# Shaping a nanobody against a bacterial aldoketomutase

The target is a bacterial aldoketomutase, and the sequence here may be one domain of it. The binding site spans helices, strands and loops, mixing acidic side chains with hydrophobic patches and exposed backbone.

Target sequence: MKYLHTMVRVTDVEASLKFYCEGLGLQEVRRTDNEKGRFTLIFLRAPGDEGGEVELTYNWDPEVYTGGRNFGHLAYRVADIYALCQHLQDLGVVINRPPRDGHMAFVRSPDGISVELIQDGTLPPQEPWASMPNTGSW

Starting nanobody: QVQLVESGGGLVQPGGRLRLSCAASGFTSRILTMQWYRQSPGTERELVAAILLSFGYADYGDSVKGRFTISRDNAKTTVYLEMNSLKPEDTATYYCSAWTRTNEYWGRGTQVTVSS

Computed backbone of the complex, before any changes:
């Protein structure tokens, strides 16, 4: 058995690609339009990651999506959680749970998909993150 | 015409150092990330390092962490790989790659040989 991907739905392809690609550094590896089904699929992968992909599904007919209580989050191991959180913040992404201990943070996609960032190895606590309050939910 | 040109490979003794360069030219779309991959005969290609060009955020393969450093010069659209404390197992062809939002591009590779 081999894990392939997790699918999430998106309402705005360009906003989503800004978050996942420019923000998180994921790469679009393939894209498919389905005229009969009236949707677009976009598959994203971290550089060098053979373990799985995120599938973005854009339904051409407008919808409103809610997360519900059951779905949790995506997670990525990252090389420098402070640098990445600063970059995301500079792009206008809210840091819902800041990396106060240098270990873990949460952000959300434009459609509210929760993403956990986990520091590879250890970093000491660092300002401004160590004193930063939570914003919203994750 | 889109090009990625690697340089700086060669023969070096164990414990030595090398600096690889990858110059990108002819791109009409914004490059988001650039990477170094390597491949030895009979093995699968492995990620060595990646860099997000807009910010300089870098990530590394486990086997090279602490020894290799990726960096960028956005004015020249060039990335570098500083390789220190080289080991015989670092012997490989090193490939540069670049990703725009929708396309992947590869260089021809440069050979690095670590041997006495």
């Amino acid at each position: 058995m081999k894990y392939l991907h997790t699918m999430v739905r998106v309402t705005d392809v360009e906003a989503s690609l800004k978050f996942y690609c420019e923000g998180l550094g994921l790469q679009e590896v393939r894209r498919t339009d389905n005229e009969k089904g009236r949707f677009t699929l976009i598959f994203l992968r971290a550089p060098g990651d053979e373990g799985g992909e995120v599938e973005l599904t854009y339904n051409w007919d407008p919808e409103v999506y809610t997360g519900g209580r059951n779905f949790g989050h995506l997670a990525y191991r990252v090389a420098d959680i402070y640098a990445l959180c600063q970059h995301l913040q500079d792009l206008g992404v809210v840091i819902n749970r800041p990396p106060r201990d240098g270990h873990m943070a949460f952000v959300r996609s434009p459609d509210g998909i929760s993403v956990e960032l986990i520091q590879d190895g250890t970093l000491p606590p660092q300002e401004p993150w160590a004193s930063m309050p939570n914003t919203g939910s994750w | 015409q889109v090009q990625l040109v690697e340089s700086g490979g060669g023969l070096v003794q164990p414990g030595g150092r090398l600096r690889l360069s990858c110059a990108a030219s002819g791109f009409t779309s914004r490059i988001l990330t650039m990477q170094w991959y390597r491949q030895s005969p009979g093995t699968e290609r492995e990620l060595v390092a990646a860099i997000l060009l807009s910010f300089g955020y870098a990530d590394y393969g486990d086997s090279v962490k602490g020894r290799f450093t990726i960096s960028r010069d956005n004015a020249k659209t060039t990335v570098y790989l500083e390789m220190n404390s080289l080991k015989p197992e670092d012997t490989a062809t090193y490939y540069c790659s670049a990703w725009t939002r929708t396309n992947e591009y590869w260089g021809r590779g440069t050979q690095v040989t670590v041997s006495s």

All structures and binding outcomes here are computed, not measured. Each variant is made from the best design so far and compared with it. Numbering is sequential along each chain, and residues belong to the binder unless marked as the target's.

## Asp59 to Glu, Glu104 to Asp

Q: Asp59 in CDR2 rests against target Ala79, while Glu104 in CDR3 has no lasting contact. Any binding penalty from lengthening the first to Glu and shortening the second to Asp?

A: None; the prediction is a bonus, and both edits carry forward. Glu59 adds packing against target Val78 and a hydrogen bond to the backbone of target Ala79. Its longer reach may be responsible, though neither edit is tested alone.

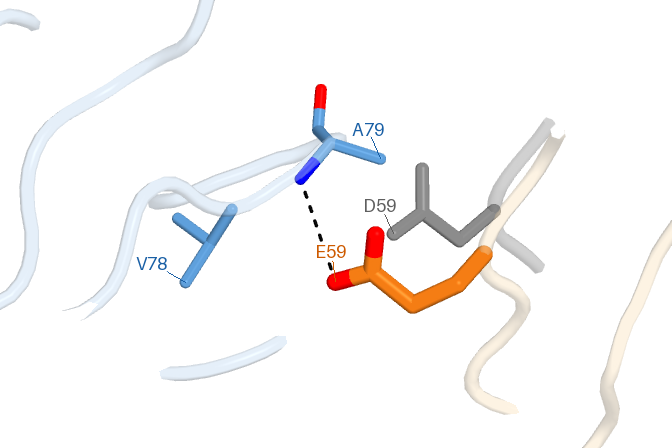
Asp59 to Glu, with the old side chain gray, the new one orange, and target Val78 and Ala79 blue. Dashes in these pictures mark polar contacts in a single prediction; only those that persist from model to model count as bonds in the text.

## Gln35 to Leu, Leu52 to Pro

Q: Gln35 in CDR1 grazes target Gln27, and Leu52 in CDR2 lies against target Gly25. Pick the right word for binding with Leu35 and Pro52: stronger or weaker?

A: Much weaker, as modelled, so the edits are dropped. No reliable bound structure emerges to explain why, although proline could distort CDR2 and leucine removes a polar group.

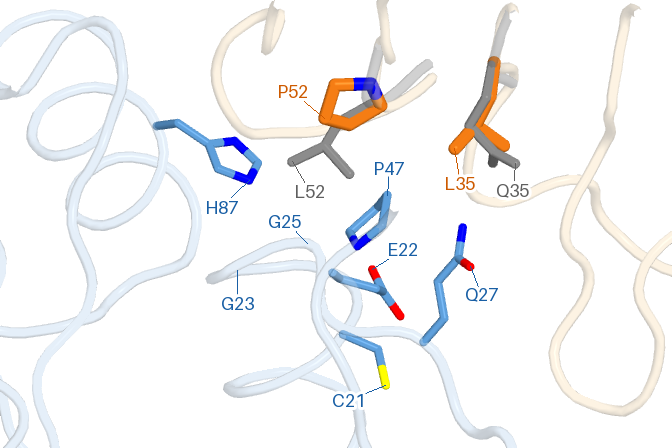
Leu52 to Pro and Gln35 to Leu, overlaid on the earlier pose, with target Gly25, Gln27 and Pro47.

## Leu52 to Ile, Phe55 to Tyr, Glu59 to Asp, Thr100 to Gly

Q: In CDR2, Leu52 meets target Gly25, Phe55 meets target His87, and Glu59 holds target Val78 and Ala79. Thr100 in CDR3 has no stable partner. What do Ile52, Tyr55, Asp59 and Gly100 mean for target engagement?

A: Far weaker engagement is predicted, and nothing is kept. The binder cannot be placed with confidence, so contacts cannot identify the cause.

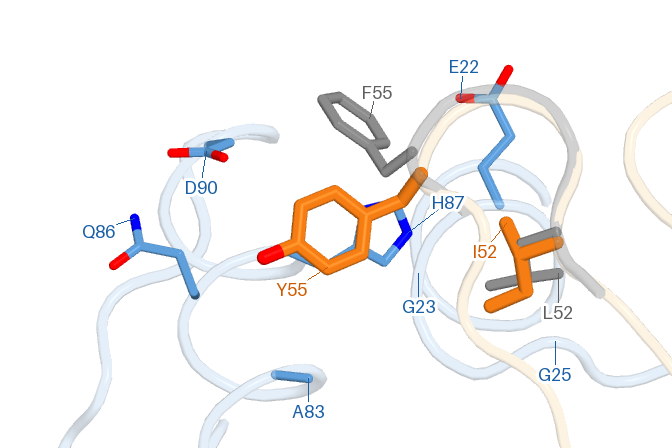
Phe55 to Tyr and Leu52 to Ile, with target Gly25, Ala83 and His87.

## Leu52 to Ile, Phe55 to Tyr, Glu59 to Asp, Arg101 to Lys

Q: The same CDR2 edits now accompany Lys in place of CDR3's Arg101, which forms salt bridges with target Glu14 and Glu22 and leans on target Leu17. Is this variant a binding gain, loss, or neutral?

A: A large predicted loss, also discarded. Again no trustworthy complex emerges. The shared CDR2 edits fall under suspicion, though the shorter lysine may contribute.

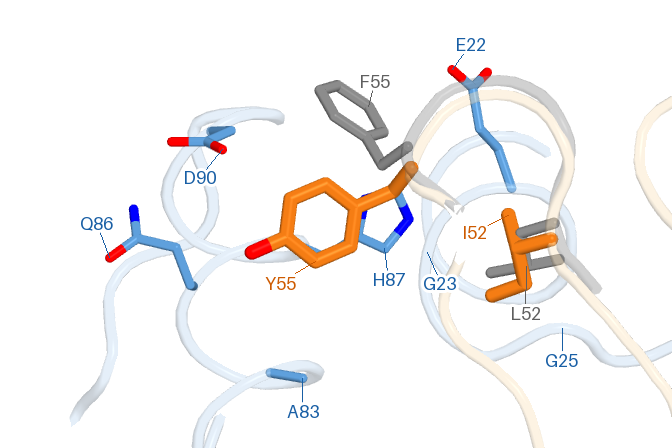
Leu52 to Ile and Phe55 to Tyr, shown with target Gly25, His87 and Asp90.

## Leu32 to Ile

Q: Leu32 in CDR1 sits against target Glu22. Any binding penalty from switching to its isomer, Ile?

A: None; it's a computed bonus, and Ile32 is kept. It still touches target Glu22, while neighboring Thr33 gains a hydrogen bond to target Gln27 and Trp99 loses one to the backbone of target Glu28. Branching nearer the backbone may position CDR1 more favorably.

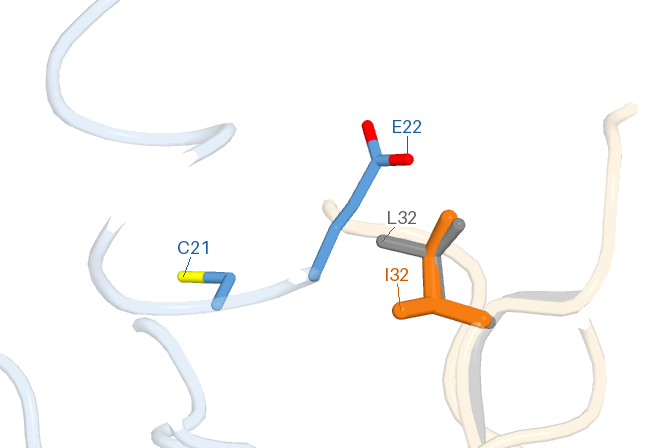
Leu32 to Ile beside target Cys21 and Glu22.

## Leu52 to Ile

Q: Leu52 now contacts target Gly25 and His87. With Ile as the only edit, is binding stronger or weaker?

A: Neither; predicted binding is about equal, so Leu52 stays. Ile52 has the same partners, suggesting that either hydrophobic isomer fits. Changes elsewhere, including a hydrogen bond from Gln35 to target Gln27, bring no net benefit.

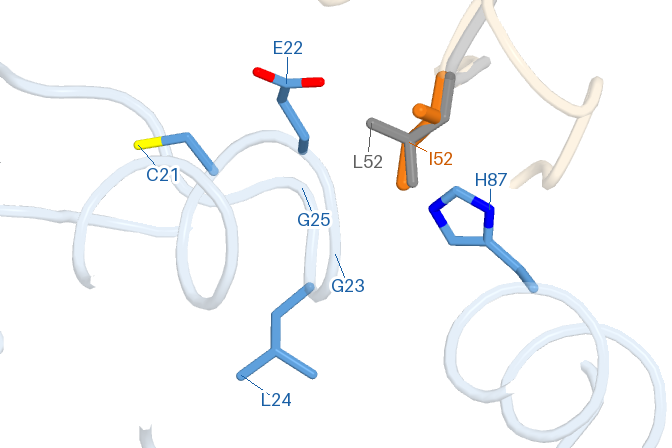
Leu52 to Ile near target Gly25 and His87.

## Thr100 to Met

Q: Thr100 makes no sustained contact with the target. Predict the consequence of Met here for target engagement.

A: Weaker engagement is expected, so Thr100 remains. Met100 finds no partner either, and Thr33 loses its hydrogen bond to target Gln27. The effect is probably indirect, perhaps through the shape of CDR3.

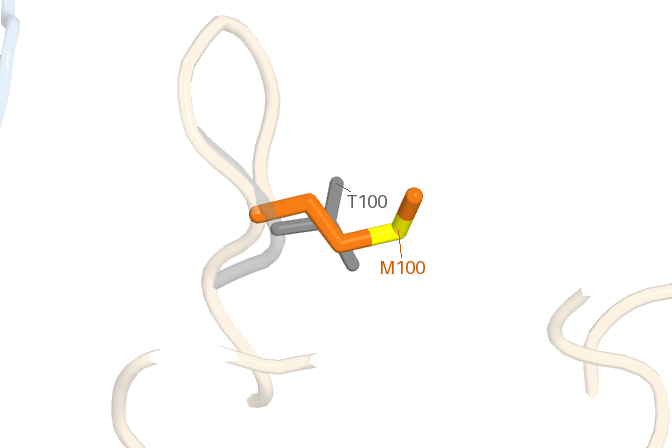
Thr100 to Met, with no target residue near enough to draw.

## Leu52 to Ile, Ser54 to Gly

Q: Leu52 touches target Gly25 and His87, and Ser54 in CDR2 only brushes that histidine. Label the Ile52 and Gly54 variant as gain, loss, or neutral for binding.

A: Neutral in the prediction, and not adopted. Ile52 preserves the packing, Gly54 has no steady partner, and Tyr57 loses its hydrogen bond to the backbone of target Asp80. The serine side chain appears dispensable.

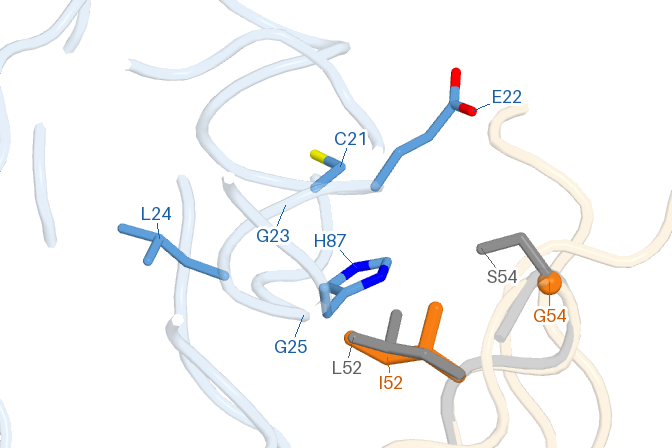
Leu52 to Ile and Ser54 to Gly, with target Gly25 and His87.

## Phe55 to Gly, Glu59 to Asp

Q: Phe55 covers target His87, Asp90 and Leu91, while Glu59 touches target Val78 and bonds to the backbone of target Ala79. Any binding penalty from trimming them to Gly and Asp?

A: None is predicted, and no bonus either, so the best design so far stands. Gly55 only skims target His87, Asp59 retains just its packing against target Ala79, and Tyr57 loses its bond to target Asp80. A new hydrogen bond from the Ser54 backbone to target His87 may compensate.

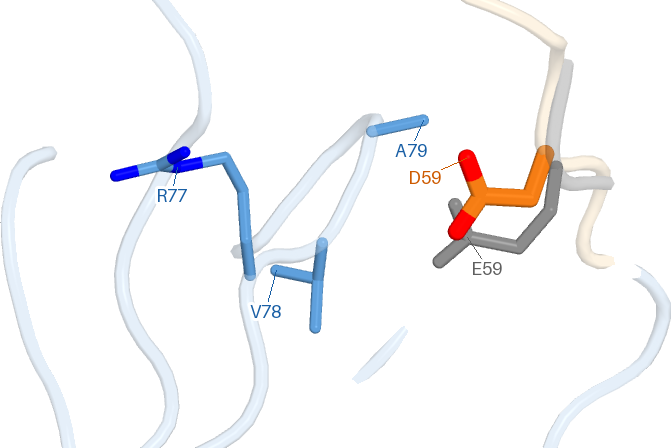
Glu59 to Asp beside target Arg77, Val78 and Ala79.

## Leu52 to Ile, Ser54 to Gly, Phe55 to Gly, Asn103 to Ser

Q: Leu52, Phe55 and, faintly, Ser54 all touch target His87, while Asn103 in CDR3 has no lasting contact. Which word fits binding with Ile52, Gly54, Gly55 and Ser103: stronger or weaker?

A: Stronger, as computed, and all four edits carry forward. Ile52 keeps its packing and Gly55 makes little contact, but the Gly54 backbone hydrogen-bonds to target His87. Tyr57 now also meets that histidine, and Gln35 bonds to target Gln27. Adjacent glycines may let the loop settle against the helix, though no single edit can take the credit.

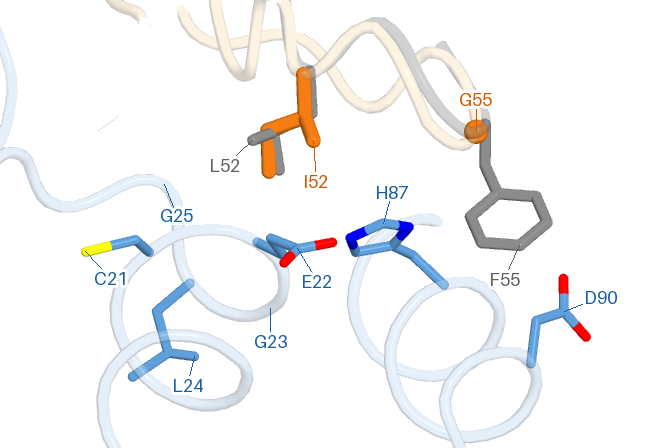
Leu52 to Ile and Phe55 to Gly, with target Gly25, His87 and Asp90.

## Arg30 to Tyr, Tyr57 to Trp

Q: Arg30 in CDR1 forms a salt bridge with target Glu22. Tyr57 in CDR2 hydrogen-bonds to the backbone of target Ala79 and Asp80 and nestles against target Ala83, Leu84 and His87. Predict the consequence of Tyr30 and Trp57 for engagement.

A: Much weaker engagement is predicted, and both edits are dropped. Tyr30 has no stable contact. Trp57 touches target Val78, Ala83 and Leu84 but lacks the backbone bonds. Losing either the positive charge or the well-placed hydroxyl could be costly.

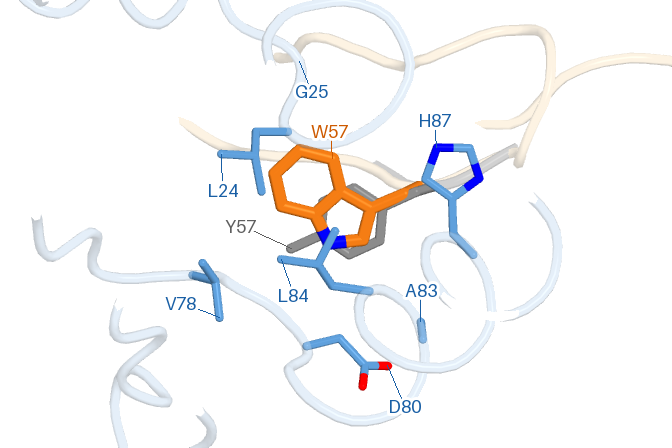
Tyr57 to Trp among target Val78, Asp80, Ala83 and Leu84.

## Ile52 to Val, Gly55 to Arg

Q: Ile52 rests on target Gly25 and His87, and Gly55 hardly reaches the latter. Is the Val52 and Arg55 variant a binding gain, loss, or neutral?

A: A large computed loss, so it is set aside. Val52 touches target Glu22 and His87, and Arg55 gains a salt bridge and a backbone hydrogen bond with target Asp90. However, Tyr57 loses its bonds to target Ala79 and Asp80, which may outweigh the new charge pair.

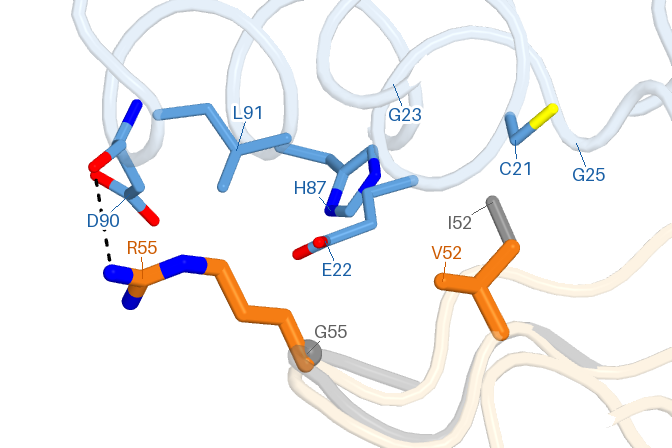
Ile52 to Val and Gly55 to Arg, with target Glu22, His87 and Asp90.

## Ile32 to Val, Ile52 to Thr

Q: Ile32 contacts target Glu22, and Ile52 contacts target Gly25 and His87. Any binding penalty from the smaller Val32 and Thr52?

A: Yes, a heavy predicted penalty, so both isoleucines stay. Val32 touches target Cys21 and Glu22, but Thr52 only grazes the surface, and Tyr57 loses its bond to target Asp80. Threonine is plausibly too small and polar for this spot, though its effect is not isolated.

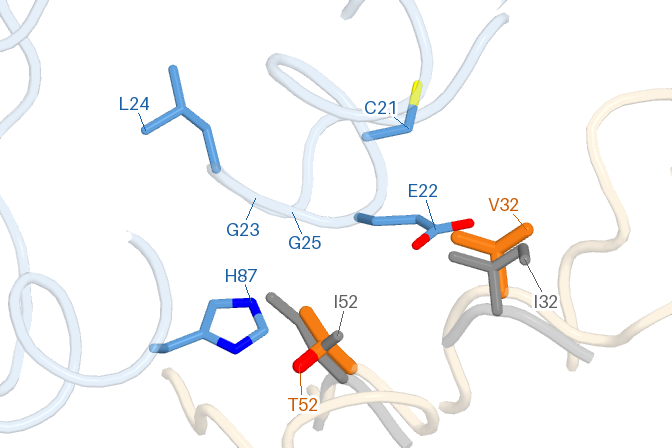
Ile52 to Thr and Ile32 to Val, with target Cys21, Glu22, Gly25 and His87.

## Gln35 to Tyr, Tyr57 to Val

Q: Gln35 hydrogen-bonds to target Gln27, while Tyr57 bonds to target Ala79 and Asp80 and lies along the adjoining helix. With Tyr35 and Val57, is binding stronger or weaker?

A: Weaker, as modelled, and neither edit is kept. Tyr35 retains the bond and adds packing, but Thr33 loses its bond to target Gln27 and Trp99 its packing there. Val57 reaches only target Leu84 and His87. Crowding at position 35 and lost reach at 57 could each contribute.

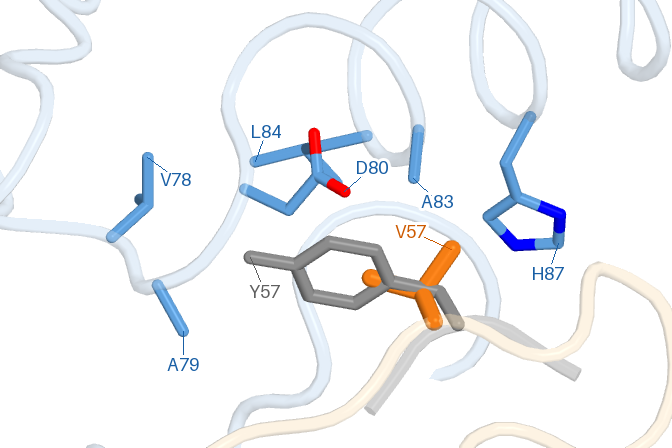
Tyr57 to Val with target Ala79, Asp80, Leu84 and His87.

## Gly55 to Ile

Q: Gly55 makes only glancing contact with target His87. Predict the consequence of Ile here for target engagement.

A: Far weaker engagement is expected, so Gly55 remains. Ile55 presses against target His87, while Ile52 and Tyr57 both lose contact with it. Since the bulky Phe55 is tolerated in earlier designs, the cause may be isoleucine's branching in this remodelled loop rather than size alone.

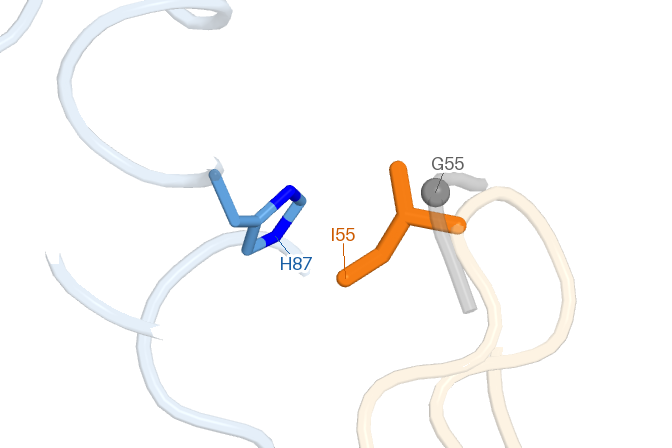
Gly55 to Ile beside target His87.

## The resulting design

The overall best is the variant that introduces Ile52, Gly54, Gly55 and Ser103 on top of Ile32, Glu59 and Asp104. Its interface is confidently modelled, and its predicted binding is far better than the starting nanobody's.

Final sequence: QVQLVESGGGLVQPGGRLRLSCAASGFTSRIITMQWYRQSPGTERELVAAIILGGGYAEYGDSVKGRFTISRDNAKTTVYLEMNSLKPEDTATYYCSAWTRTSDYWGRGTQVTVSS

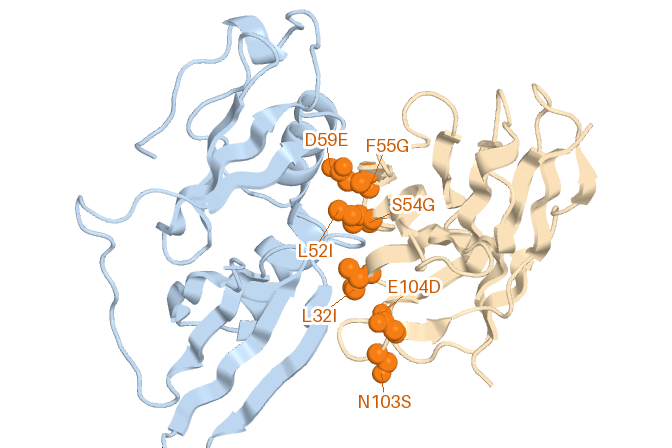
The final complex, with the target pale blue, the binder pale orange, and side chains that differ from the start as orange spheres.

## What this target wants from a binder

In CDR2, the predictions favor Tyr57, which combines aromatic packing with hydrogen bonds to the backbone of target Ala79 and Asp80. Glu59 is long enough to reach that backbone too. Position 52 suits Ile or Leu over target Gly25 and His87, and glycines at 54 and 55 appear to help the loop approach that histidine.

Elsewhere, the favored design has Arg30, Lys65 and Arg101 supplying positive charge to target Glu22, Asp120 and Glu14, respectively. Polar Thr33 and Gln35 bond to target Gln27, while Ile32, Leu47, Ala50 and Trp99 provide nonpolar packing.

The predictions argue against Ile55 and Met100, each tested alone. Evidence from combined edits also cautions against Pro, Val or Thr at 52, Tyr or Arg at 55, and replacing Arg30, Gln35 or Tyr57. A new contact is best judged by what it displaces.